Nanobody design against Cupriavidus carbonic anhydrase

The target is a carbonic anhydrase from Cupriavidus, an enzyme that interconverts carbon dioxide and bicarbonate. The site is a mostly helical surface, and the binder is a 113-residue nanobody.

Target sequence: MEVVKRLILENRAWASETLARDPEGFARLSAGQAPAVLWIGCSDSRVPAELITNAEPGDFFVHRNIANLVVEHDPSLMSVLQYAVEVLKVDNIIVCGHRGCGGVRAALARVPDLPHVDARLDSLRQVYRHHCRELDALPDDDARVERLVELNAVAQVERLAALPLIRQAWDNGRPLQLHAWVYDLHTGLLDQRHSIAPAPASALAA

Starting nanobody: EVQLVESGGGVVQPGGSLRLSCVASRITYTLLSMAWYRQTPGNQRDWLATILGSRWKKYADSVKGRFTVSRDNAKNTVYLQMNSLRPEDTALYYCRDNIYDYWGQGTLVTVSS

Co-folded model of the target and the binder:
């Protein structure tokens, strides 16, 4: 059976089973969306946001790119971010990297046969150079690659925090929290590496 | 600041072999990602090979099977073993640190009868 034909058949089965489990579910979804979370993840096929968090349709607003990058002049990312923050009013943004990220290894190898991929990964090479003292001290290349996965997720959250869009939301009193997570393909578990939150309201009033 | 110096270039007949060396000086850590490029007059530098760490290697199609990249971390040196050389391999050969964008000055390889 062709892959695309099988996907249509599986979709029909999924829709029937979903309706049987929750007869009102599709009607609620068709009325609108109210996700609590914006997920910014890697395009890696092994890291589907809803599946690995046992989430349901409607729980997440989702953006994915190679190596889960936040690039300020990327209209694809910035339009998703603006809609999530200003229209959907999510209170949590998660940047989720993953262990064994091919984008991280590609950034370090700089093989030029994929020019669109390589151009995007300069942002990640900048993260390496910013943390070079720590990274260059590690004993082997696998340790350096895996540490860079962690540092990249944190760096992208720090870049989000610096964006005017995010700072304006905080200035307007939004309780928007930013999270850097790393998914481990060997265990299936999420590791929380960093969080950034607005200053507490009591501290601001003081 | 790291300095990269290539050596081992010279004149060789078609079918011959050369081993190029790239020595990094003023380095306090193990090199991570190093590459070899070459340039002919009037053209951009062409990527030839990358070595990432000790095990990961990749080659341009034009040199696959003929060129081998390797490293000796004790000497802070990366090598390019060039076999079955052809006249079109005549070029200035550079090594590059892919992380920090350091380049050597190049070593000239001439393949001619």
């Amino acid at each position: 059976m062709e892959v695309v034909k099988r996907l249509i058949l599986e979709n029909r089965a999924w829709a029937s089973e979903t309706l049987a489990r929750d007869p009102e579910g599709f009607a609620r979804l068709s009325a609108g969306q109210a996700p609590a979370v914006l997920w910014i993840g890697c395009s890696d096929s092994r890291v589907p946001a809803e599946l690995i968090t046992n989430a349901e349709p409607g729980d997440f607003f989702v953006h994915r790119n190679i190596a889960n990058l936040v690039v300020e002049h990327d209209p694809s990312l910035m339009s998703v971010l603006q809609y999530a923050v200003e229209v959907l009013k999510v209170d949590n943004i998660i940047v989720c990297g993953h262990r064994g990220c091919g984008g991280v290894r590609a950034a370090l190898a700089r093989v030029p046969d994929l020019p669109h991929v390589d151009a995007r990964l300069d942002s990640l090479r900048q993260v390496y150079r910013h943390h070079c003292r720590e990274l260059d001290a590690l004993p082997d290349d696998d340790a350096r690659v895996e540490r860079l996965v962690e540092l990249n997720a944190v760096a992208q959250v720090e870049r989000l925090a610096a964006l005017p869009l995010i700072r304006q939301a905080w200035d307007n009193g939004r309780p928007l929290q930013l999270h850097a997570w790393v998914y481990d393909l060997h265990t299936g578990l999420l590791d929380q590496r960093h969080s950034i939150a607005p200053a507490p309201a009591s501290a601001l009033a003081a | 600041e790291v300095q990269l110096v290539e050596s081992g270039g010279g004149v060789v007949q078609p079918g011959g072999s050369l081993r190029l060396s790239c020595v990094a000086s003023r380095i306090t850590y193990t090199l991570l990602s190093m590459a070899w490029y070459r340039q002919t007059p009037g053209n951009q530098r062409d990527w030839l090979a990358t070595i990432l760490g000790s095990r990961w290697k990749k080659y341009a199609d034009s040199v696959k099977g003929r060129f081998t990249v390797s490293r000796d971390n004790a000497k802070n040196t990366v090598y390019l073993q060039m076999n079955s050389l052809r006249p079109e391999d005549t070029a200035l050969y550079y090594c590059r640190d892919n992380i920090y964008d350091y380049w050597g000055q190049g070593t000239l390889v001439t393949v001619s009868s």

Numbering runs sequentially along each chain, not by an antibody scheme. The site includes target Arg105, Leu108 and Ala109, a loop carrying Arg110 and Val111, a helix bearing Tyr128, Arg129, Cys132 and Asp136, and a stretch from Asp140 to Val145. All structures and effects come from comparing computed models, not from measurement. Each design mutates the reference, meaning the best nanobody so far, and is judged against it.

The first design is Gly53→Asn/Arg96→Trp/Ile99→Leu. In CDR2, Gly53 grazes target Asp141; in CDR3, Arg96 lies near target Arg110, while Ile99 packs against Leu108 and Tyr128 and makes a backbone hydrogen bond to Arg129. Predicted affinity is far lower. No reliable binding pose emerges, and the loss cannot be assigned to any one mutation.

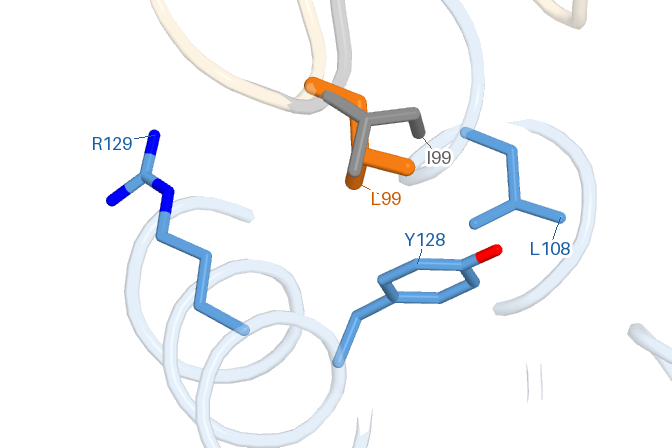
Ile99→Leu by target Leu108, Tyr128 and Arg129, with the old side chain gray, the new one orange and target residues blue. Each close-up shows one of several predicted models, with close polar atoms joined by dashes; a bond that most other predictions lack is treated as absent in the text.

Tyr29→Asn replaces a CDR1 ring resting on target Asp136. The change is predicted to be neutral and is not kept. Asn29 touches the same residue, suggesting the ring is dispensable, although hydrogen bonds from binder Thr30 and Tyr100 disappear.

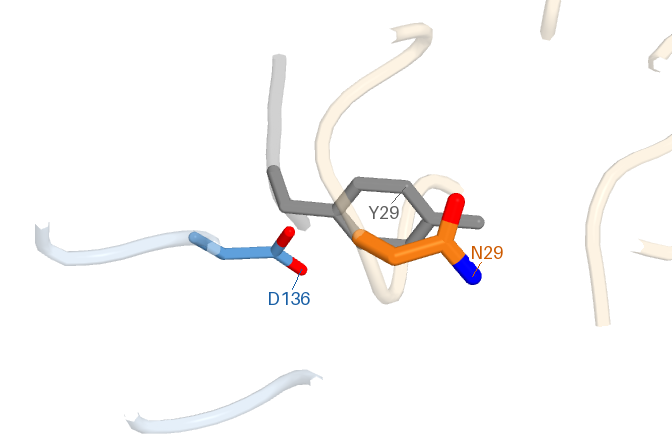
Tyr29→Asn beside target Asp136, with the old binder overlaid on the new pose.

Next comes Ser33→Ile/Leu52→Lys/Arg96→Tyr. Ser33 in CDR1 hydrogen-bonds to the backbone of target Leu108, Leu52 in CDR2 lies against Arg105 and Leu108, and Arg96 neighbors Arg110. This is expected to be a much weaker binder, and it has no dependable pose. Crowding at 33 or a positive charge beside target Arg105 could contribute, but the effects are not separated.

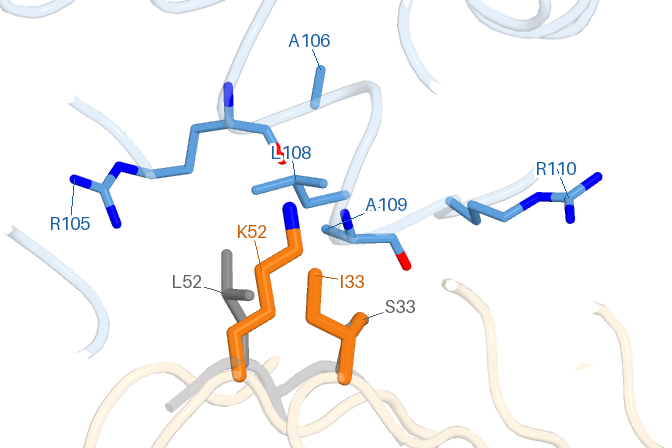
Leu52→Lys and Ser33→Ile, overlaid on the earlier pose near target Arg105, Leu108 and Ala109.

Ser33→Arg changes only the serine bonded to target Leu108. It is predicted to diminish binding sharply. The model cannot place the nanobody with confidence, perhaps because a long, charged side chain has no room so near the target backbone.

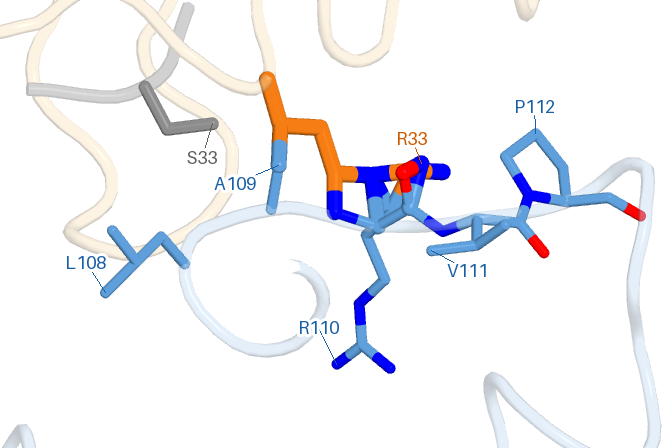
Ser33→Arg near target Leu108, Ala109 and Arg110.

Lys58→Arg alters a CDR2 residue that touches target Val111. It is predicted to boost binding, and this design becomes the reference. Arg58 forms a salt bridge with target Asp113, while framework Trp47 loses contact with Val111. Arginine's broad guanidinium group may reach the carboxylate more readily than lysine's amine.

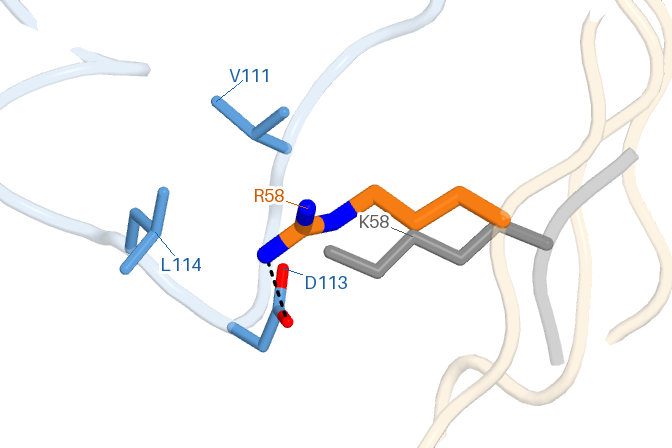
Lys58→Arg with target Val111, Asp113 and Leu114.

Leu52→Trp enlarges a side chain that now meets target Arg105, Leu108 and Ala109. The mutation is expected to hurt. Tryptophan reaches Asp141 and Val145 but gives up Ala109, and binder Leu32 loses Asp141. The large ring probably disturbs the neighboring CDR1 packing.

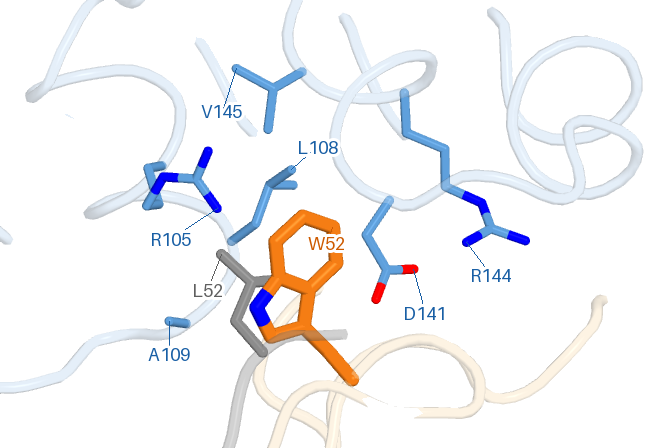
Leu52→Trp among target Arg105, Leu108, Ala109, Asp141 and Val145.

Gly53→Asn, now by itself, adds a side chain where glycine skims target Asp141. It is predicted to be strongly deleterious. Asn53 hydrogen-bonds to Asp141, but binder Thr50 loses its bond to Ala109, Leu52 loses Leu108, and the Arg58 salt bridge breaks. Despite some gains elsewhere, CDR2 seems to sit better with glycine here.

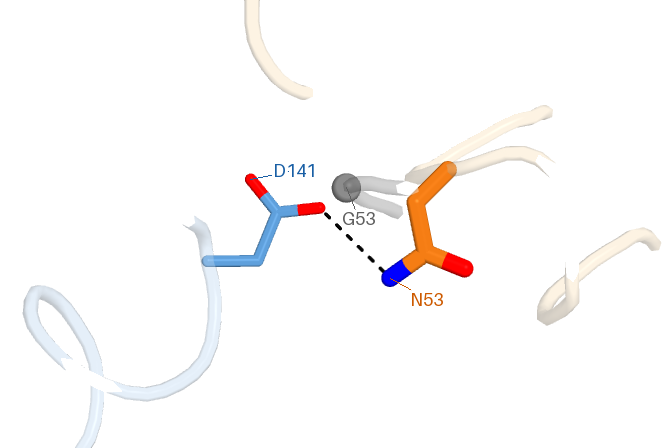
Gly53→Asn next to target Asp141.

Tyr100→Leu replaces a CDR3 ring that lies on target Arg129 and Cys132 and hydrogen-bonds to Asp136. Predicted affinity is lower. Leucine retains only Arg129, and the Arg58 salt bridge is also lost. A flat ring likely covers this helix face better than a shorter, branched side chain.

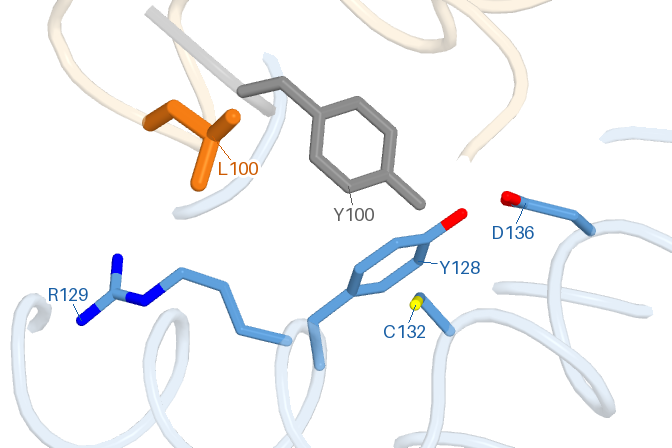
Tyr100→Leu with target Tyr128, Arg129, Cys132 and Asp136.

Ser33→Tyr puts a ring in place of the serine bonded to target Leu108. A far weaker binder is expected, with no trustworthy pose. Since neutral tyrosine fares like arginine, size is a likelier cause than charge.

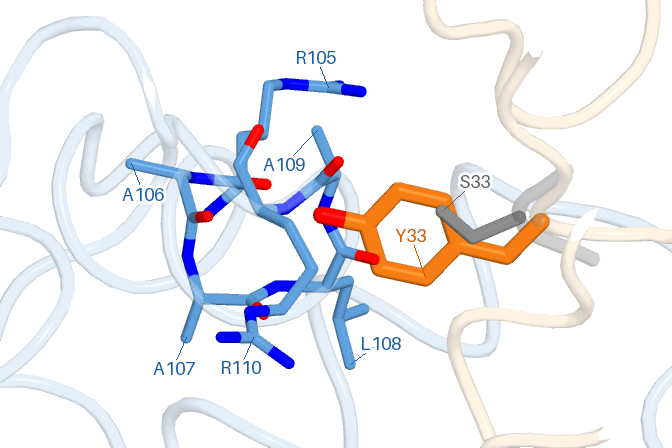
Ser33→Tyr, overlaid on the earlier pose along target Arg105 to Arg110.

Arg55→Glu reverses the charge of a CDR2 residue that only brushes target Asp142 in this reference. Predicted affinity is essentially unchanged, and the mutation is left behind. Glu55 makes no lasting target contact, so this position appears peripheral.

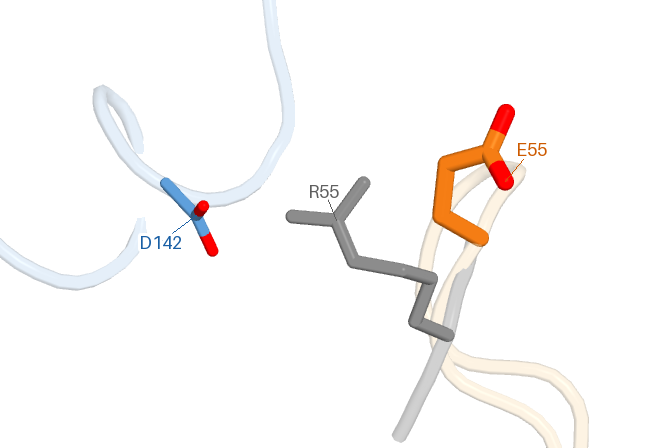
Arg55→Glu near target Asp142.

Thr30→Arg/Asn98→Pro/Ile99→Leu spans CDR1 and CDR3. Thr30 makes a backbone hydrogen bond to target Arg144, Asn98 bonds to the Ala109 backbone and touches Arg110, and Ile99 packs on Leu108 and Tyr128. The combination is expected to hurt considerably. Arg30 pairs with Asp141 but approaches the like-charged Arg144, Pro98 loses the Ala109 bond, and Leu99 loses Leu108. Any of these could be responsible.

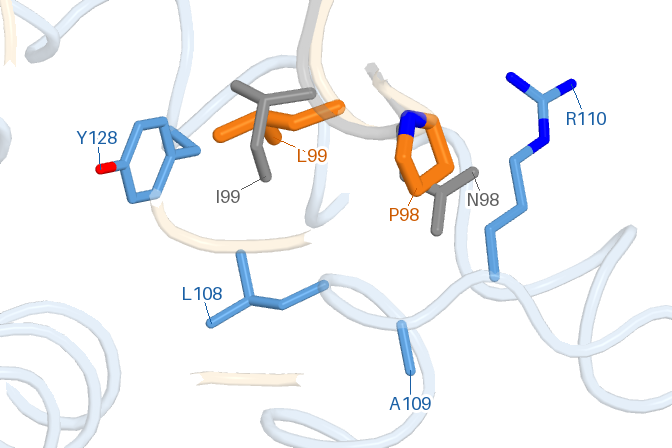
Ile99→Leu and Asn98→Pro with target Leu108, Ala109, Arg110 and Tyr128.

Thr30→Ile/Leu32→Phe/Ser33→Gly lies wholly within CDR1. Beforehand, Thr30 bonds to target Arg144, Leu32 touches Tyr128, Asp141 and Arg144, and Ser33 bonds to Leu108. The set is predicted to be beneficial, and all three mutations enter the reference. Ile30 rests on Asp136, and Phe32 adds Leu108 and Val145 to the leucine's contacts. Gly33 hardly meets Leu108, but binder Asn98 now bonds to that backbone. Fuller hydrophobic packing is a plausible reason, though the gain belongs to the group.

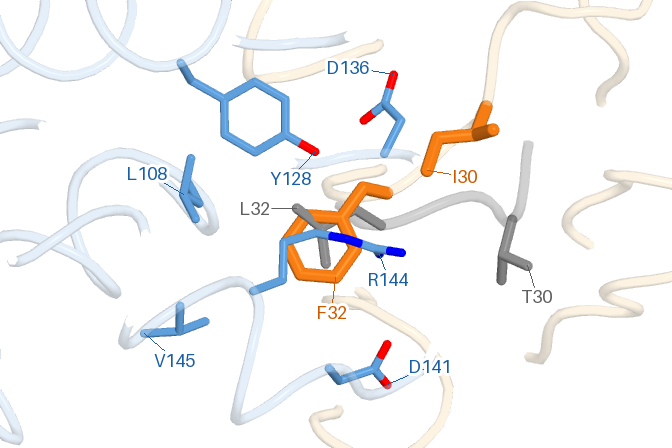
Leu32→Phe and Thr30→Ile with target Leu108, Tyr128, Asp136, Asp141, Arg144 and Val145.

Arg96→Glu puts a negative charge where the binder's arginine presses against target Arg110. It is predicted to diminish binding greatly, and no convincing pose remains. The contacts do not explain this, since the swap should relieve repulsion. Arg96 may instead support the shape of CDR3.

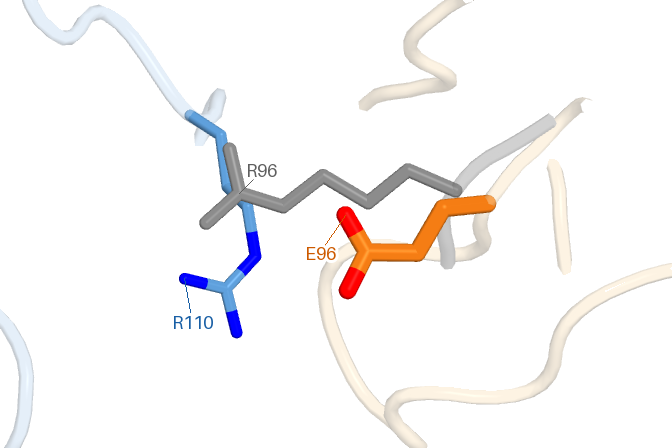
Arg96→Glu beside target Arg110.

Tyr100→Phe removes the hydroxyl from a ring that, in the current reference, touches only target Arg129. The result is expected to be a stronger binder and takes over as the reference. Phe100 packs on both Arg129 and Cys132. With the Asp136 hydrogen bond already absent, dropping the hydroxyl probably costs little and lets the ring settle against the helix.

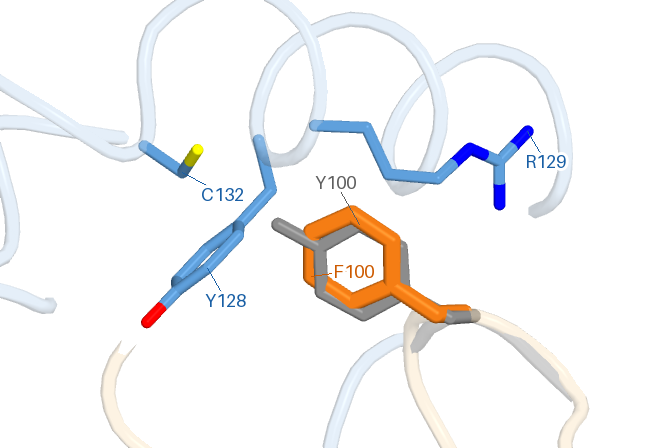
Tyr100→Phe with target Tyr128, Arg129 and Cys132.

Leu52→Ile reshapes the side chain lying on target Arg105, Leu108 and Ala109. Predicted affinity falls. Isoleucine keeps the latter two but misses Arg105. Taken with the tryptophan result, this suggests that shape matters here as well as hydrophobicity.

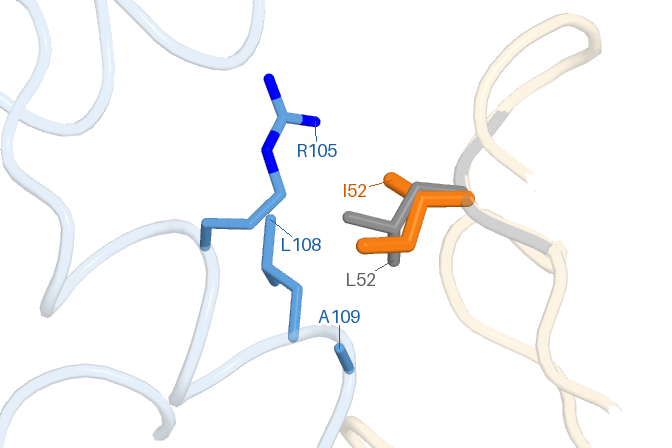
Leu52→Ile with target Arg105, Leu108 and Ala109.

Phe32→Ile replaces the ring set among target Leu108, Tyr128, Asp141, Arg144 and Val145. The change is predicted to be highly deleterious. Ile32 touches only Arg144, and binder Leu52 loses Ala109. Isoleucine probably cannot reach far enough to fill this pocket.

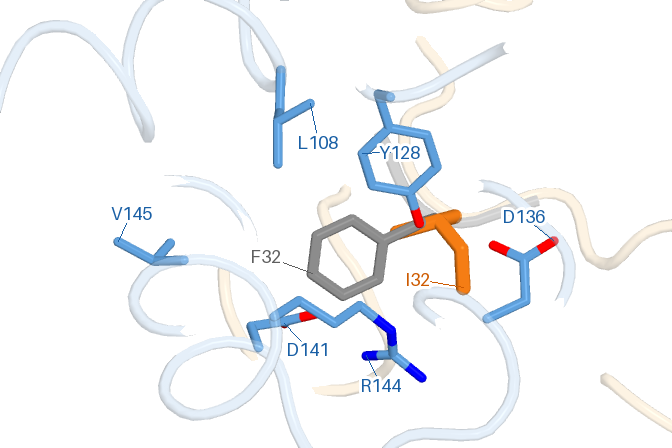
Phe32→Ile among target Leu108, Tyr128, Asp141, Arg144 and Val145.

Asp101→Asn neutralizes a CDR3 residue that forms a salt bridge with target Arg110 and also lies near Asp122. It is expected to weaken binding. Asn101 keeps a hydrogen bond to Arg110, so the lost charge pairing apparently outweighs any relief of repulsion from Asp122.

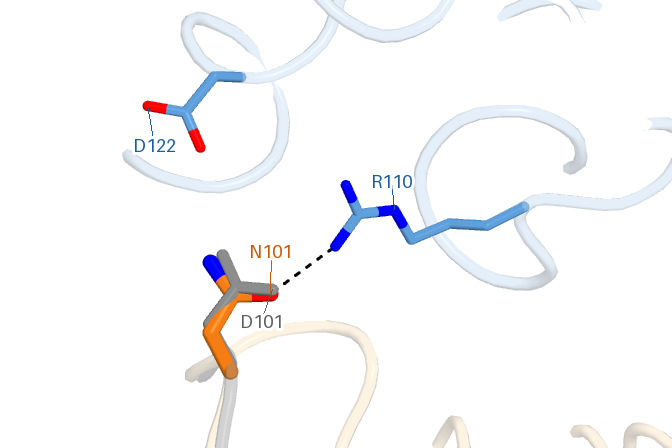
Asp101→Asn with target Arg110 and Asp122.

Ser54→Gly/Arg55→Trp/Asn98→Trp changes CDR2 and CDR3. Ser54 makes a backbone hydrogen bond to target Asp141, Arg55 now pairs with Asp140, and Asn98 bonds to Leu108, Ala109 and Arg110. Predicted affinity drops steeply, and the model finds no credible pose. Tryptophan at 98 may disrupt that hydrogen-bond network, but it is not tested alone.

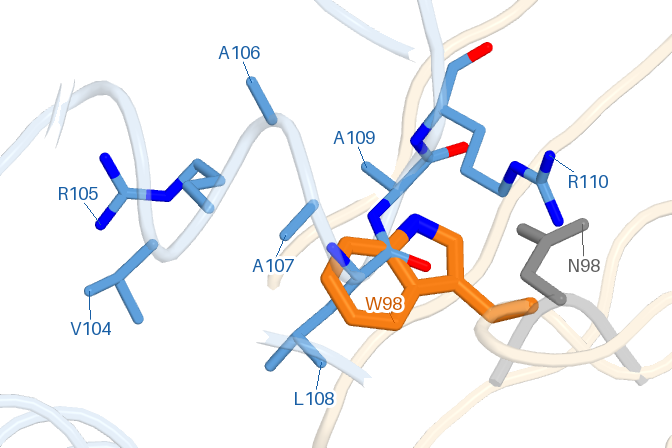
Asn98→Trp, overlaid on the earlier pose along target Val104 to Arg110.

The best design overall carries Thr30→Ile/Leu32→Phe/Ser33→Gly/Lys58→Arg/Tyr100→Phe. Its modelled interface is confident, and it is expected to be a much stronger binder than the starting nanobody.

Final nanobody: EVQLVESGGGVVQPGGSLRLSCVASRITYILFGMAWYRQTPGNQRDWLATILGSRWKRYADSVKGRFTVSRDNAKNTVYLQMNSLRPEDTALYYCRDNIFDYWGQGTLVTVSS

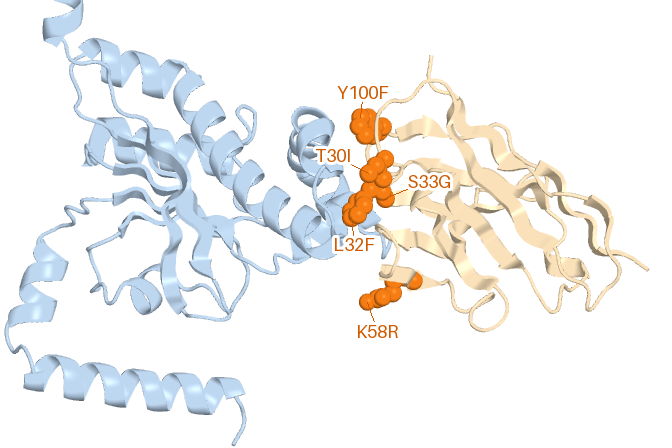
The final complex, with the target pale blue, the binder pale orange and side chains that differ from the start as orange spheres.

The predictions favor a binder that packs closely around target Leu108 and the neighboring helices. Phe32 fills the pocket bounded by Leu108, Tyr128 and Val145, Leu52 spans Arg105 to Ala109, and Phe100 covers Arg129 and Cys132. On the polar side, Asp101 supplies a negative charge for target Arg110. Asn98 bonds along the target's Leu108 to Arg110 stretch and Ile99 packs on Leu108 and Tyr128, though neither is mutated in isolation. Arginine is preferred to lysine at binder position 58, but its Asp113 salt bridge is absent from the final model.

The models also favor a small residue at binder position 33, glycine at 53 and arginine at 96, despite the nearby like charge. Positions 29 and 55 tolerate the substitutions tried. The changes to avoid are bulk at 33, isoleucine at 32, isoleucine or tryptophan at 52, asparagine at 53, leucine at 100, and reversing the charge at 96 or removing it at 101.